# Reshaping a minibinder against a PadR family regulator

Let's begin with a tyrosine. It sat on a helix of our target, a PadR family transcriptional regulator from Actinoplanes rishiriensis, with arginines a little further along and a strand-and-loop segment nearby. Against this surface lay a helical minibinder of 81 residues.

The target sequence: MQRVDTTQLLKGVLDLAVLAVLRDEDGYGYDILRRLRAAGLDDVGDASVYGTLRRLFNAGFLNTYVVPSDEGPHRKYYALNAAGRAELQRSGKIWQGFASIMEDLLRDRGAA

The starting binder: QDLFDYLFDEDYPRVVREPVDPDFYRYFRREFRDFFDEYLAEAAADGDYFGDSEEDQLEFYFMLADMYPYYRRRYLRRRRQ

Structure prediction before any mutation:
């Protein structure tokens, strides 16, 4: 069973995915989860999204603010700061290079 | 009891005023505990401590507030089959 290995891979990808979602628009935890799933990451768990947000905040990539809600409780929003935008660019380039390598490797096995 | 009293605690803004259903409340407590245990395990794996600071307690409240309506909608859908 390889679920543990897949979970570790998803952890690294999830950081980049959350940064990318926040680049487009600030959000609170559940909202970010919905946007990730709408983008096709259906297997992302809510605990992993909140853990990712805490990790990115502790790394200095996010600002937070509280927004009062007319229809419910106050919500804590996350926003990408300048360091977070730089990290998204850096990690995005690394991912693009990695994805290119994997595409080439997966294509070349088809010679048989 | 002590963990979920934040939902009804008047010291926090926009606390849920009334439980909808005792069966839902029991369902929500179980589901949120499973979520939070997984969250704590991921934090521990990163060497992060989620403790008893005021900031961590407030973060816990925001997670409750975020998840409560989602779990309620899921519960009501299941109850109808």
């Amino acid at each position: 069973m390889q679920r543990v290995d897949t979970t570790q891979l998803l952890k690294g990808v999830l950081d980049l995915a959350v940064l990318a979602v926040l680049r487009d628009e600030d959000g609170y935890g559940y909202d970010i989860l919905r946007r990730l799933r709408a983008a096709g990451l259906d297997d992302v768990g809510d605990a992993s999204v909140y853990g990712t947000l805490r990790r990115l905040f502790n790394a200095g990539f996010l600002n937070t603010y509280v927004v009062p809600s007319d229809e419910g409780p106050h919500r804590k929003y996350y926003a990408l700061n300048a360091a977070g935008r730089a990290e998204l660019q850096r990690s995005g380039k690394i991912w693009q290079g990695f994805a290119s390598i994997m595409e080439d490797l997966l294509r070349d096995r088809g010679a048989a | 009891q002590d963990l979920f009293d934040y939902l009804f605690d008047e010291d926090y803004p926009r606390v849920v005023r009334e439980p909808v259903d005792p069966d839902f409340y029991r369902y929500f407590r179980r589901e949120f505990r499973d979520f939070f245990d997984e969250y704590l395990a991921e934090a521990a794996a990163d060497g992060d401590y989620f403790g008893d600071s005021e900031e961590d307690q407030l973060e816990f409240y925001f997670m409750l507030a975020d998840m409560y309506p989602y779990y309620r909608r899921r519960y009501l859908r299941r109850r109808r089959q």

Every structure and outcome here came from computation, and none was measured. That tyrosine was the target's Tyr50, and the binder's second and third helices both rested against it. At each step, a script made substitutions in the parent sequence, meaning the best design up to then, and the variant was compared with that parent.

## Step 1: V16A, S53G and Y70R

The binder's Val16, in helix 1, and Ser53, in a loop, had no steady hold on the target, while Tyr70 in helix 3 lay against the target's Tyr30. Together, the substitutions were predicted to be tolerated, and the parent stayed. Arg70 still leaned on Tyr30 and added a salt bridge to the target's Asp46, but contacts shifted elsewhere too, and gains may have offset losses.

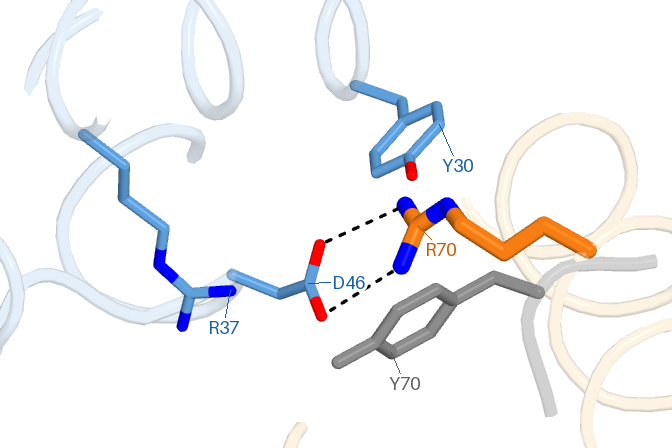
Y70R near the target's Tyr30, Arg37 and Asp46, with the old side chain gray, the new one orange and target residues blue. The close-ups each come from a single predicted structure, whose polar contacts are dashed; only those that persist from model to model count as bonds in the text.

## Step 2: D56E

Asp56, in the binder's helix 3, formed a salt bridge with the target's Arg54. Lengthening it to glutamate left the modelled interaction about the same, so the parent was kept. Glu56 found no steady partner, but the binder's Asp46 now paired with Arg54, which may have compensated.

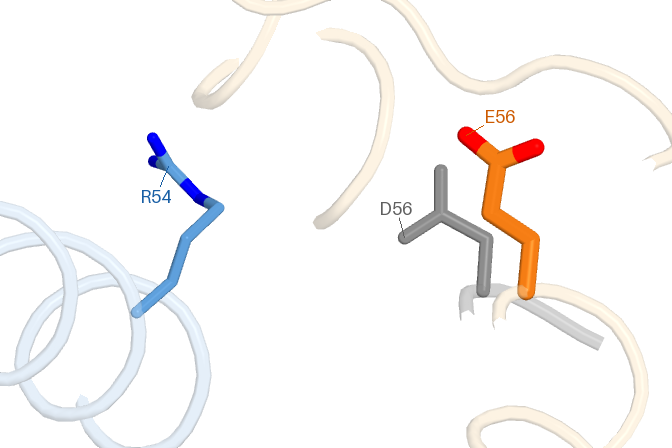
D56E beside the target's Arg54.

## Step 3: S53G

Here the binder's loop residue Ser53, which had no lasting target contact, changed alone. Predicted affinity hardly moved, and the parent remained. Glycine made no contact either, and a backbone hydrogen bond from the binder's Tyr49 to the target's Arg54 disappeared without evident cost.

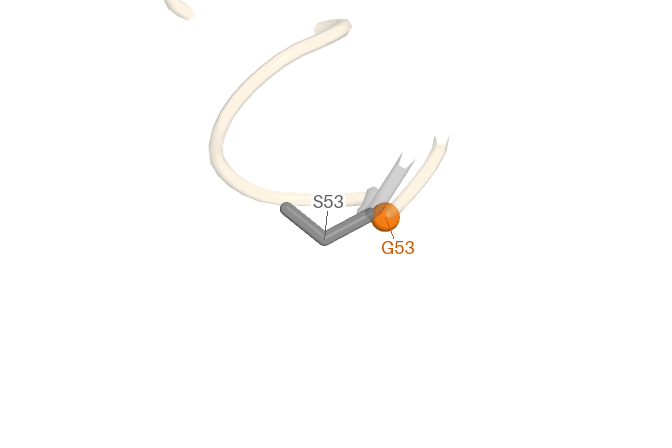
S53G, with no target residue close enough to be drawn.

## Step 4: V16A and E59D

The binder's Val16 made no steady contact, while Glu59 in helix 3 was another salt-bridge partner of the target's Arg54. This pair was expected to enhance affinity, and both substitutions entered the parent sequence.

The shorter Asp59 switched to the target's Lys76, and the binder's Tyr39 gained a hydrogen bond to Arg54. Spreading the acids over different positive partners may have helped. Ala16 stayed off the interface, but neither substitution was tested alone.

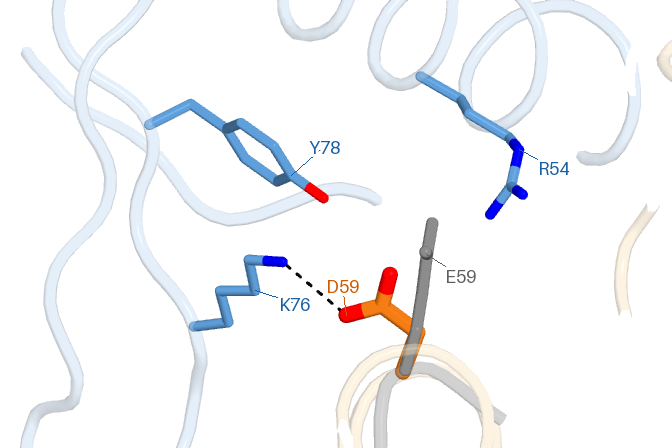
E59D among the target's Arg54, Lys76 and Tyr78.

## Step 5: F50Y and A65S

The binder's loop residue Phe50 by now only grazed the target's Arg54, and Ala65 in helix 3 rested on the target's Pro73. Adding a hydroxyl to each made little difference to predicted binding, and neither was retained. Both new residues kept much the same contacts, suggesting that the hydroxyls had room but little to do.

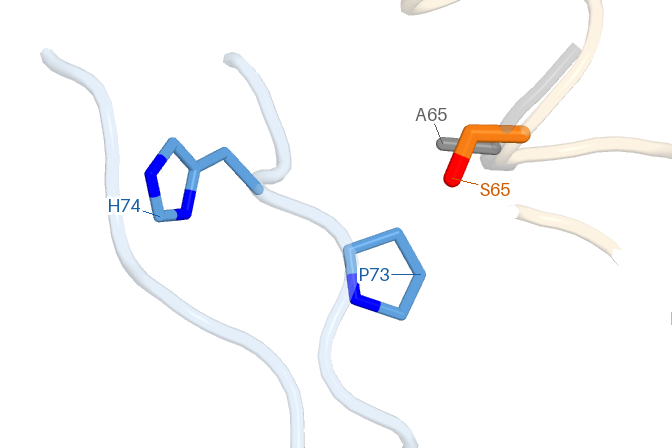
A65S next to the target's Pro73 and His74.

## Step 6: F35N

Now to helix 2, where the binder's Phe35 covered the target's Asp46, Ala47 and Tyr50. With asparagine there, the modelled interaction got weaker, and the parent stood. Asn35 only brushed Asp46 and Ala47 and no longer reached Tyr50. A small polar amide was probably a poor replacement for a broad nonpolar ring.

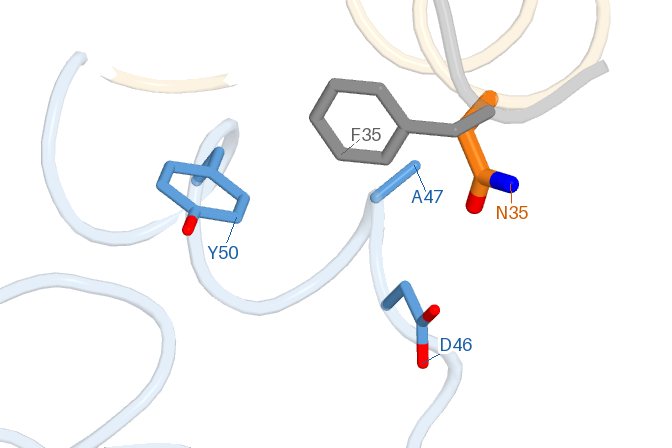
F35N facing the target's Asp46, Ala47 and Tyr50.

## Step 7: F35L and P69R

The binder's Phe35, on that same patch, changed along with Pro69 in helix 3, which lightly touched the target's Arg75. The combination was predicted to be severely damaging and was dropped.

Leu35 held the target's Asp46 and Ala47 but lost Tyr50. Arg69 packed against the target's Pro73 and Arg75 and hydrogen bonded to the Pro73 backbone, yet it brought its positive charge close to that of Arg75. Lost ring packing, repulsion or both could have been responsible.

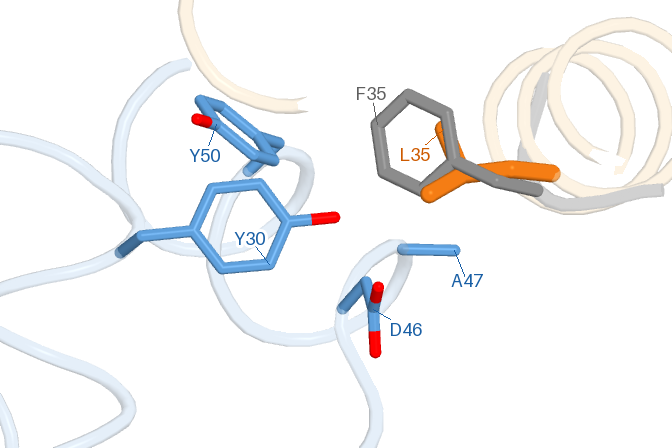
F35L with the target's Tyr30, Asp46, Ala47 and Tyr50.

## Step 8: A43L

Ala43, in the binder's helix 2, had no consistent contact with the target. Leucine in its place was predicted to boost binding, and this variant became the parent sequence.

Leu43 reached the target's Arg54 and packed against it. Remember that an arginine carries a hydrocarbon stem beneath its charged tip. Leucine plausibly covered surface that alanine was too short to reach, outweighing some contacts lost elsewhere.

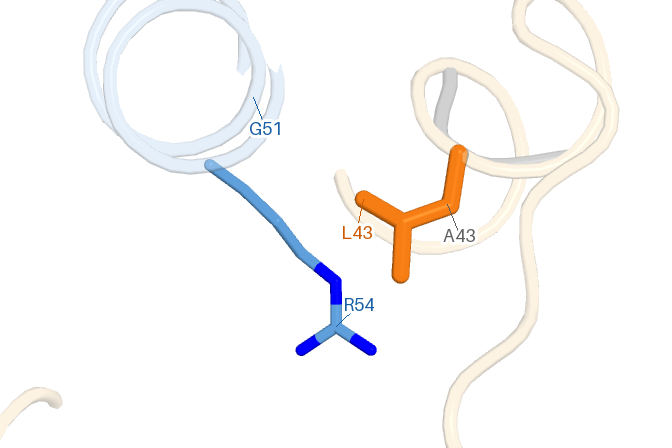
A43L near the target's Gly51 and Arg54.

## Step 9: R17Y, M63E and D66F

The binder's loop residue Arg17 skimmed the target's Asp70, Glu71 and Gly72. In helix 3, Met63 packed on the target's Tyr50, while Asp66 lay against Tyr28 and Tyr50, hydrogen bonded to Tyr50 and paired with Arg75. The trio was expected to reduce affinity sharply, and the parent was kept.

The variant could not be placed reliably on the target, so its contacts were unknown. Putting a charge at a nonpolar contact while removing a well-paired acid was a plausible cause, though the effects could not be separated.

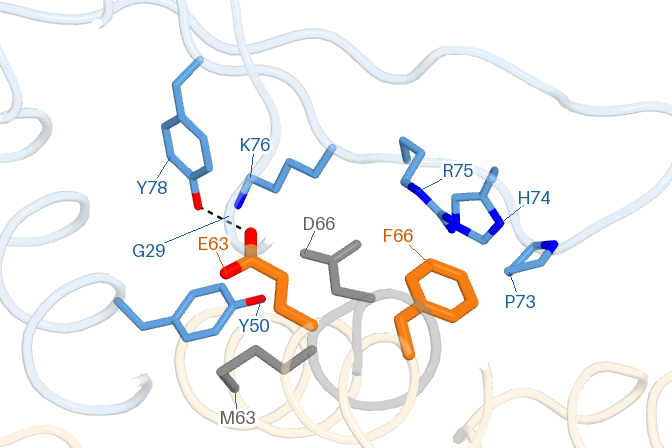
D66F and M63E with the target's Gly29, Tyr50, Pro73, His74, Arg75, Lys76 and Tyr78.

## Step 10: D59F

The binder's Asp59 held a salt bridge to the target's Lys76. Phenylalanine here was predicted to diminish binding and was not carried forward. Its ring made only glancing contact with the target's Tyr50, Arg54, Lys76 and Tyr78, apparently too little to repay the lost charge pair.

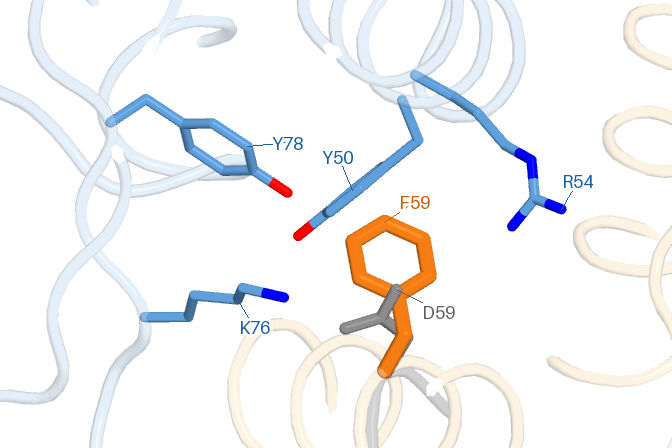
D59F among the target's Tyr50, Arg54, Lys76 and Tyr78.

## Step 11: E10Y, P22E and D56N

The binder's Glu10 in helix 1 and Pro22 in helix 2 had no steady target contacts, while Asp56 paired with the target's Arg54. The modelled interaction got stronger, and all three substitutions joined the parent sequence.

Asn56 replaced the salt bridge with a hydrogen bond to Arg54, and the binder's Asp66 regained a hydrogen bond to the backbone of the target's Gly29. Tyr10 and Glu22 remained off the interface. A neutral partner may have suited an arginine already paired with the binder's Asp48, but the contacts did not reveal which substitution mattered.

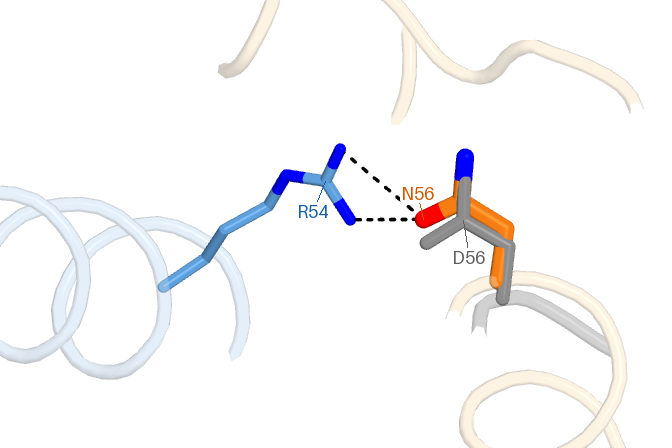
D56N beside the target's Arg54.

## Step 12: Y70H and Y71W

In helix 3, the binder's Tyr70 hydrogen bonded to the target's Tyr28 and Arg34 and packed on Tyr30 and Arg34. Its neighbor Tyr71 hydrogen bonded to the target's Asp46. Exchanging both rings was predicted to be tolerated, leaving the parent in place.

His70 kept only the Tyr30 packing, and Trp71 just brushed Tyr30 and Asp46. Those hydrogen bonds were perhaps dispensable, or offset by new packing of the binder's Met67 on the target's Tyr50.

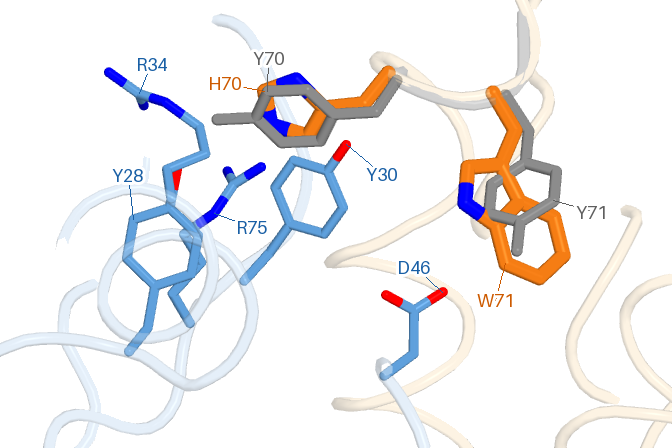
Y70H and Y71W with the target's Tyr28, Tyr30, Arg34, Asp46 and Arg75.

## Step 13: R17I

The binder's Arg17 lay at the fringe of the target's loop, grazing Asp70, Gly72 and Pro73. Isoleucine left expected affinity essentially unchanged and was not adopted. It made no steady contact, suggesting that the arginine's light touch had contributed little.

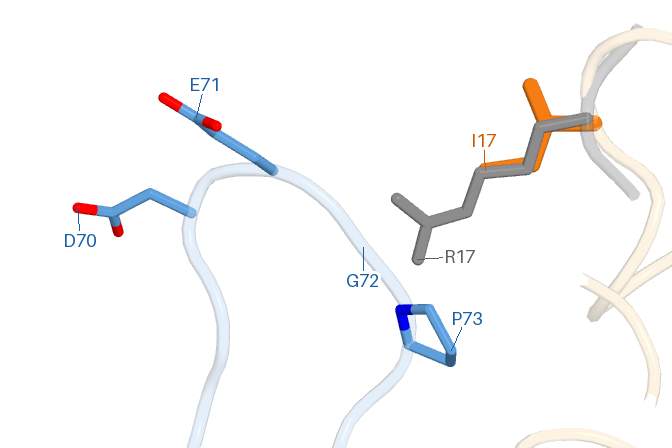
R17I near the target's Asp70, Glu71, Gly72 and Pro73.

## Step 14: L43Q

We return to the binder's Leu43, packed against the target's Arg54. Glutamine was expected to reduce affinity, so leucine stayed. Notice that Gln43 kept the packing and even added a hydrogen bond to Arg54. However, the binder's Tyr49 lost its backbone bond to that arginine, and the binder's Asp46 stopped packing on the target's Arg55. Nonpolar cover here seemed more valuable than another polar partner.

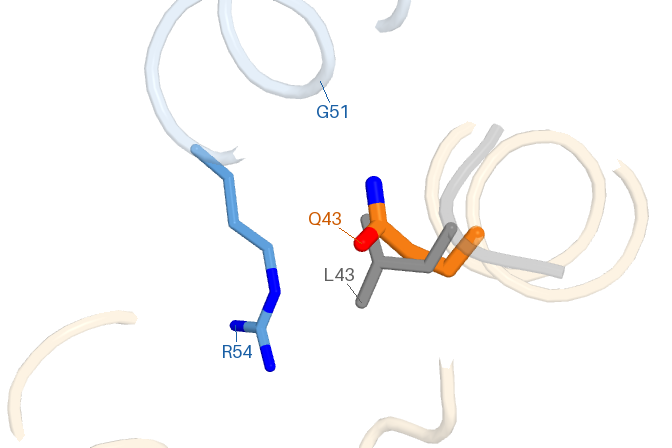
L43Q near the target's Gly51 and Arg54.

## Step 15: F62L, D66F and M67F

All three positions lay in the binder's helix 3. Phe62 spanned the target's Val66, His74, Arg75 and Lys76, and Met67 touched the target's Tyr30 and Asp46. Asp66 packed on the target's Tyr28 and Tyr50 and made polar links to Gly29, Tyr50 and Arg75. The modelled interaction got much weaker, and the variant was set aside.

Leu62 retained only His74 and Lys76, Phe66 only Tyr28, and Phe67 lay on Asp46 and Tyr50. The binder's Tyr70 lost contacts as well. A phenyl ring could not reproduce the polar network of Asp66, a likely contributor alongside the reduced packing at position 62.

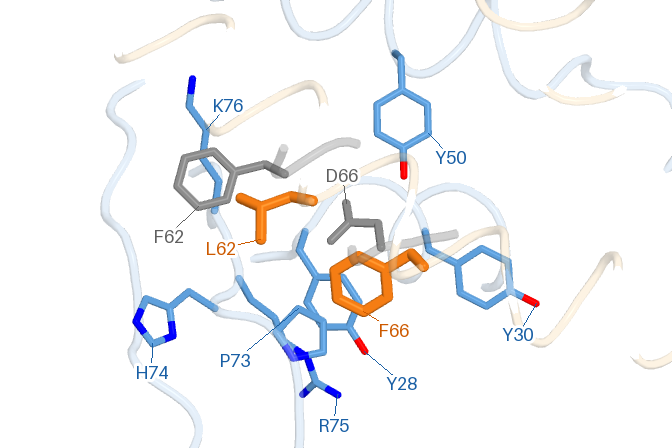
D66F and F62L with the target's Tyr28, Tyr30, Tyr50, Pro73, His74, Arg75 and Lys76.

## Step 16: D46Q and F62Y

The binder's own Asp46, in helix 2, packed and formed a salt bridge with the target's Arg55, while Phe62 covered the target's Val66, His74, Arg75 and Lys76. Predicted binding held about level, and the parent continued. Tyr62 preserved all of the ring's contacts. Gln46 still lay on Arg55 and hydrogen bonded to the backbone of the target's Gly51, possibly making up for the missing charge.

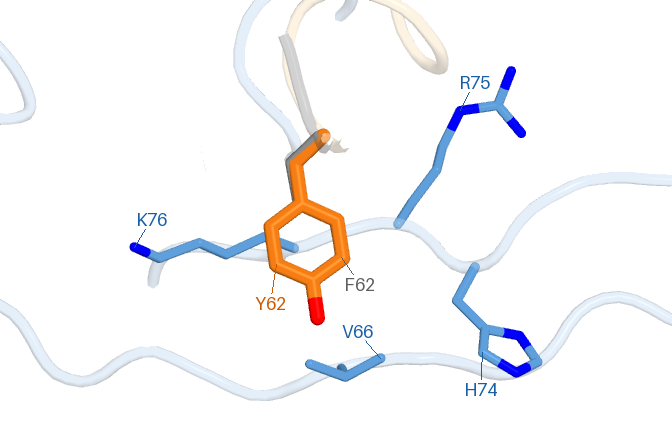
F62Y against the target's Val66, His74, Arg75 and Lys76.

## Step 17: V15A, E42D and M63F

The binder's Val15, in helix 1, grazed the target's Pro73. Glu42 in helix 2 packed against and hydrogen bonded to the target's Ser48, and Met63 rested on the target's Tyr50. This set was predicted to diminish binding and was not kept.

Ala15 had no steady contact, Phe63 still met Tyr50, and Asp42 lost Ser48 while only brushing other residues. The shorter acid may have lacked the reach, although it was never tested alone.

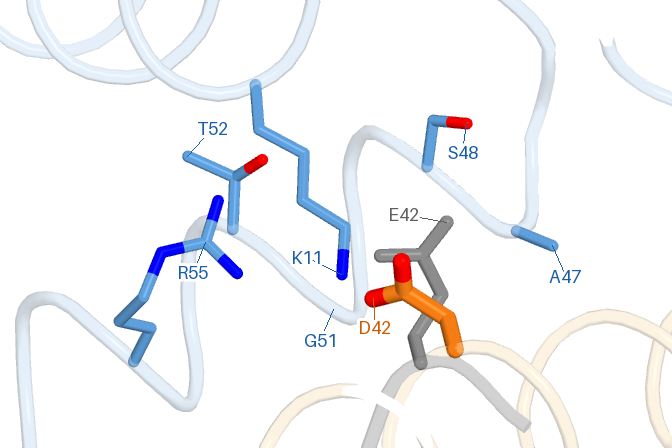
E42D with the target's Lys11, Ala47, Ser48, Gly51, Thr52 and Arg55.

## Step 18: F35L and Y70D

The binder's Phe35 sat on the target's Asp46, Ala47 and Tyr50, and Tyr70 engaged the target's Tyr28, Tyr30 and Arg34. Replacing both was expected to reduce affinity greatly, and the parent held.

Leu35 again missed Tyr50. Asp70 packed against and hydrogen bonded to Tyr30 but lost Tyr28 and Arg34, and the binder's Tyr39 and Tyr71 lost hydrogen bonds. Every replacement of Phe35 had given up Tyr50, which pointed to that contact, though Y70D may have shared the blame.

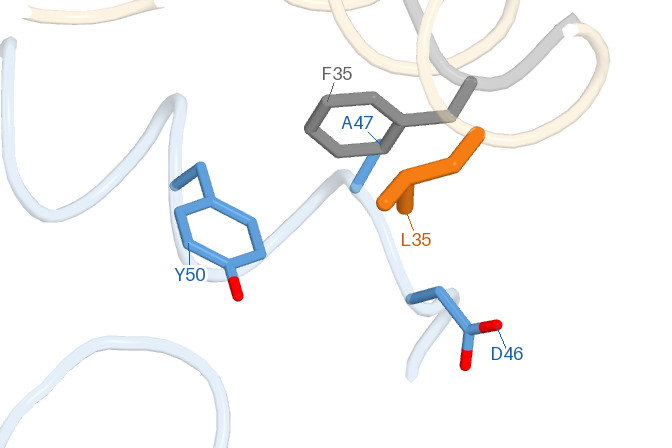
F35L facing the target's Asp46, Ala47 and Tyr50.

## Step 19: F62V, Y71Q and R74L

Along helix 3, the binder's Phe62 covered the target's Val66, His74, Arg75 and Lys76, Tyr71 hydrogen bonded to the target's Asp46, and Arg74 did so to the target's Tyr30. These substitutions were predicted to be highly damaging and were discarded. No dependable bound arrangement emerged. Valine was probably too small to stand in for the ring, but the other changes could also have contributed.

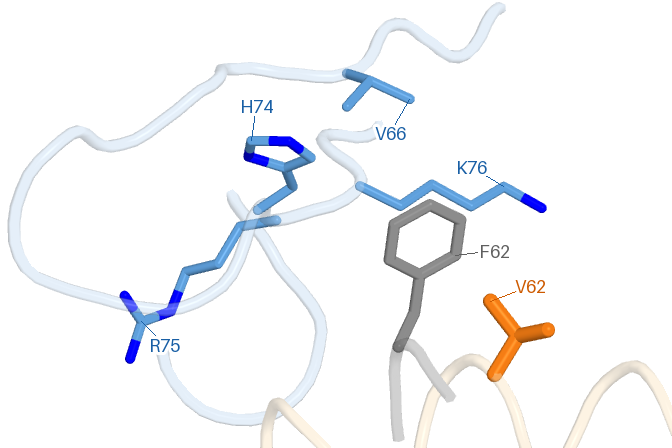
F62V, with the variant laid onto the earlier design's pose, near the target's Val66, His74, Arg75 and Lys76.

## The overall best design

The best design came from step 11 and carried E10Y, V16A, P22E, A43L, D56N and E59D. Its interface was modelled with confidence, and it was predicted to bind far more strongly than the starting binder.

Its sequence: QDLFDYLFDYDYPRVAREPVDEDFYRYFRREFRDFFDEYLAELAADGDYFGDSEENQLDFYFMLADMYPYYRRRYLRRRRQ

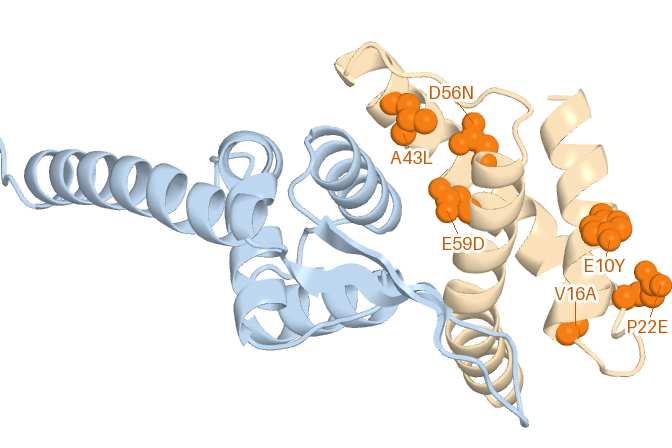
The whole final complex, with the target pale blue, the binder pale orange and the side chains that differ from the start as orange spheres.

## What this target wanted from a binder

So what should you take away? The predictions favored broad rings at two binder positions: Phe35 against the target's Tyr50, and phenylalanine or tyrosine at 62 against the target's Val66 and His74 to Lys76. The binder's Tyr39 and Met63 completed the packing around Tyr50, and the target's Arg54 was best served by nonpolar leucine at 43, with polar partners at 48 and 56.

They also favored well-placed acids on the binder: Asp59 for the target's Lys76, Asp66 for its Gly29, Tyr50 and Arg75, and probably the longer Glu42 for its Ser48. Binder positions 17, 46, 50, 53, 65, 70 and 71 accepted at least some change.

The clearest things to avoid, in these predictions, were a small polar residue at 35, glutamine at 43 and phenylalanine at 59. Combined substitutions also warned, less directly, against leucine at 35, shrinking 62, putting a ring at 66, or placing a positive charge beside the target's Arg75.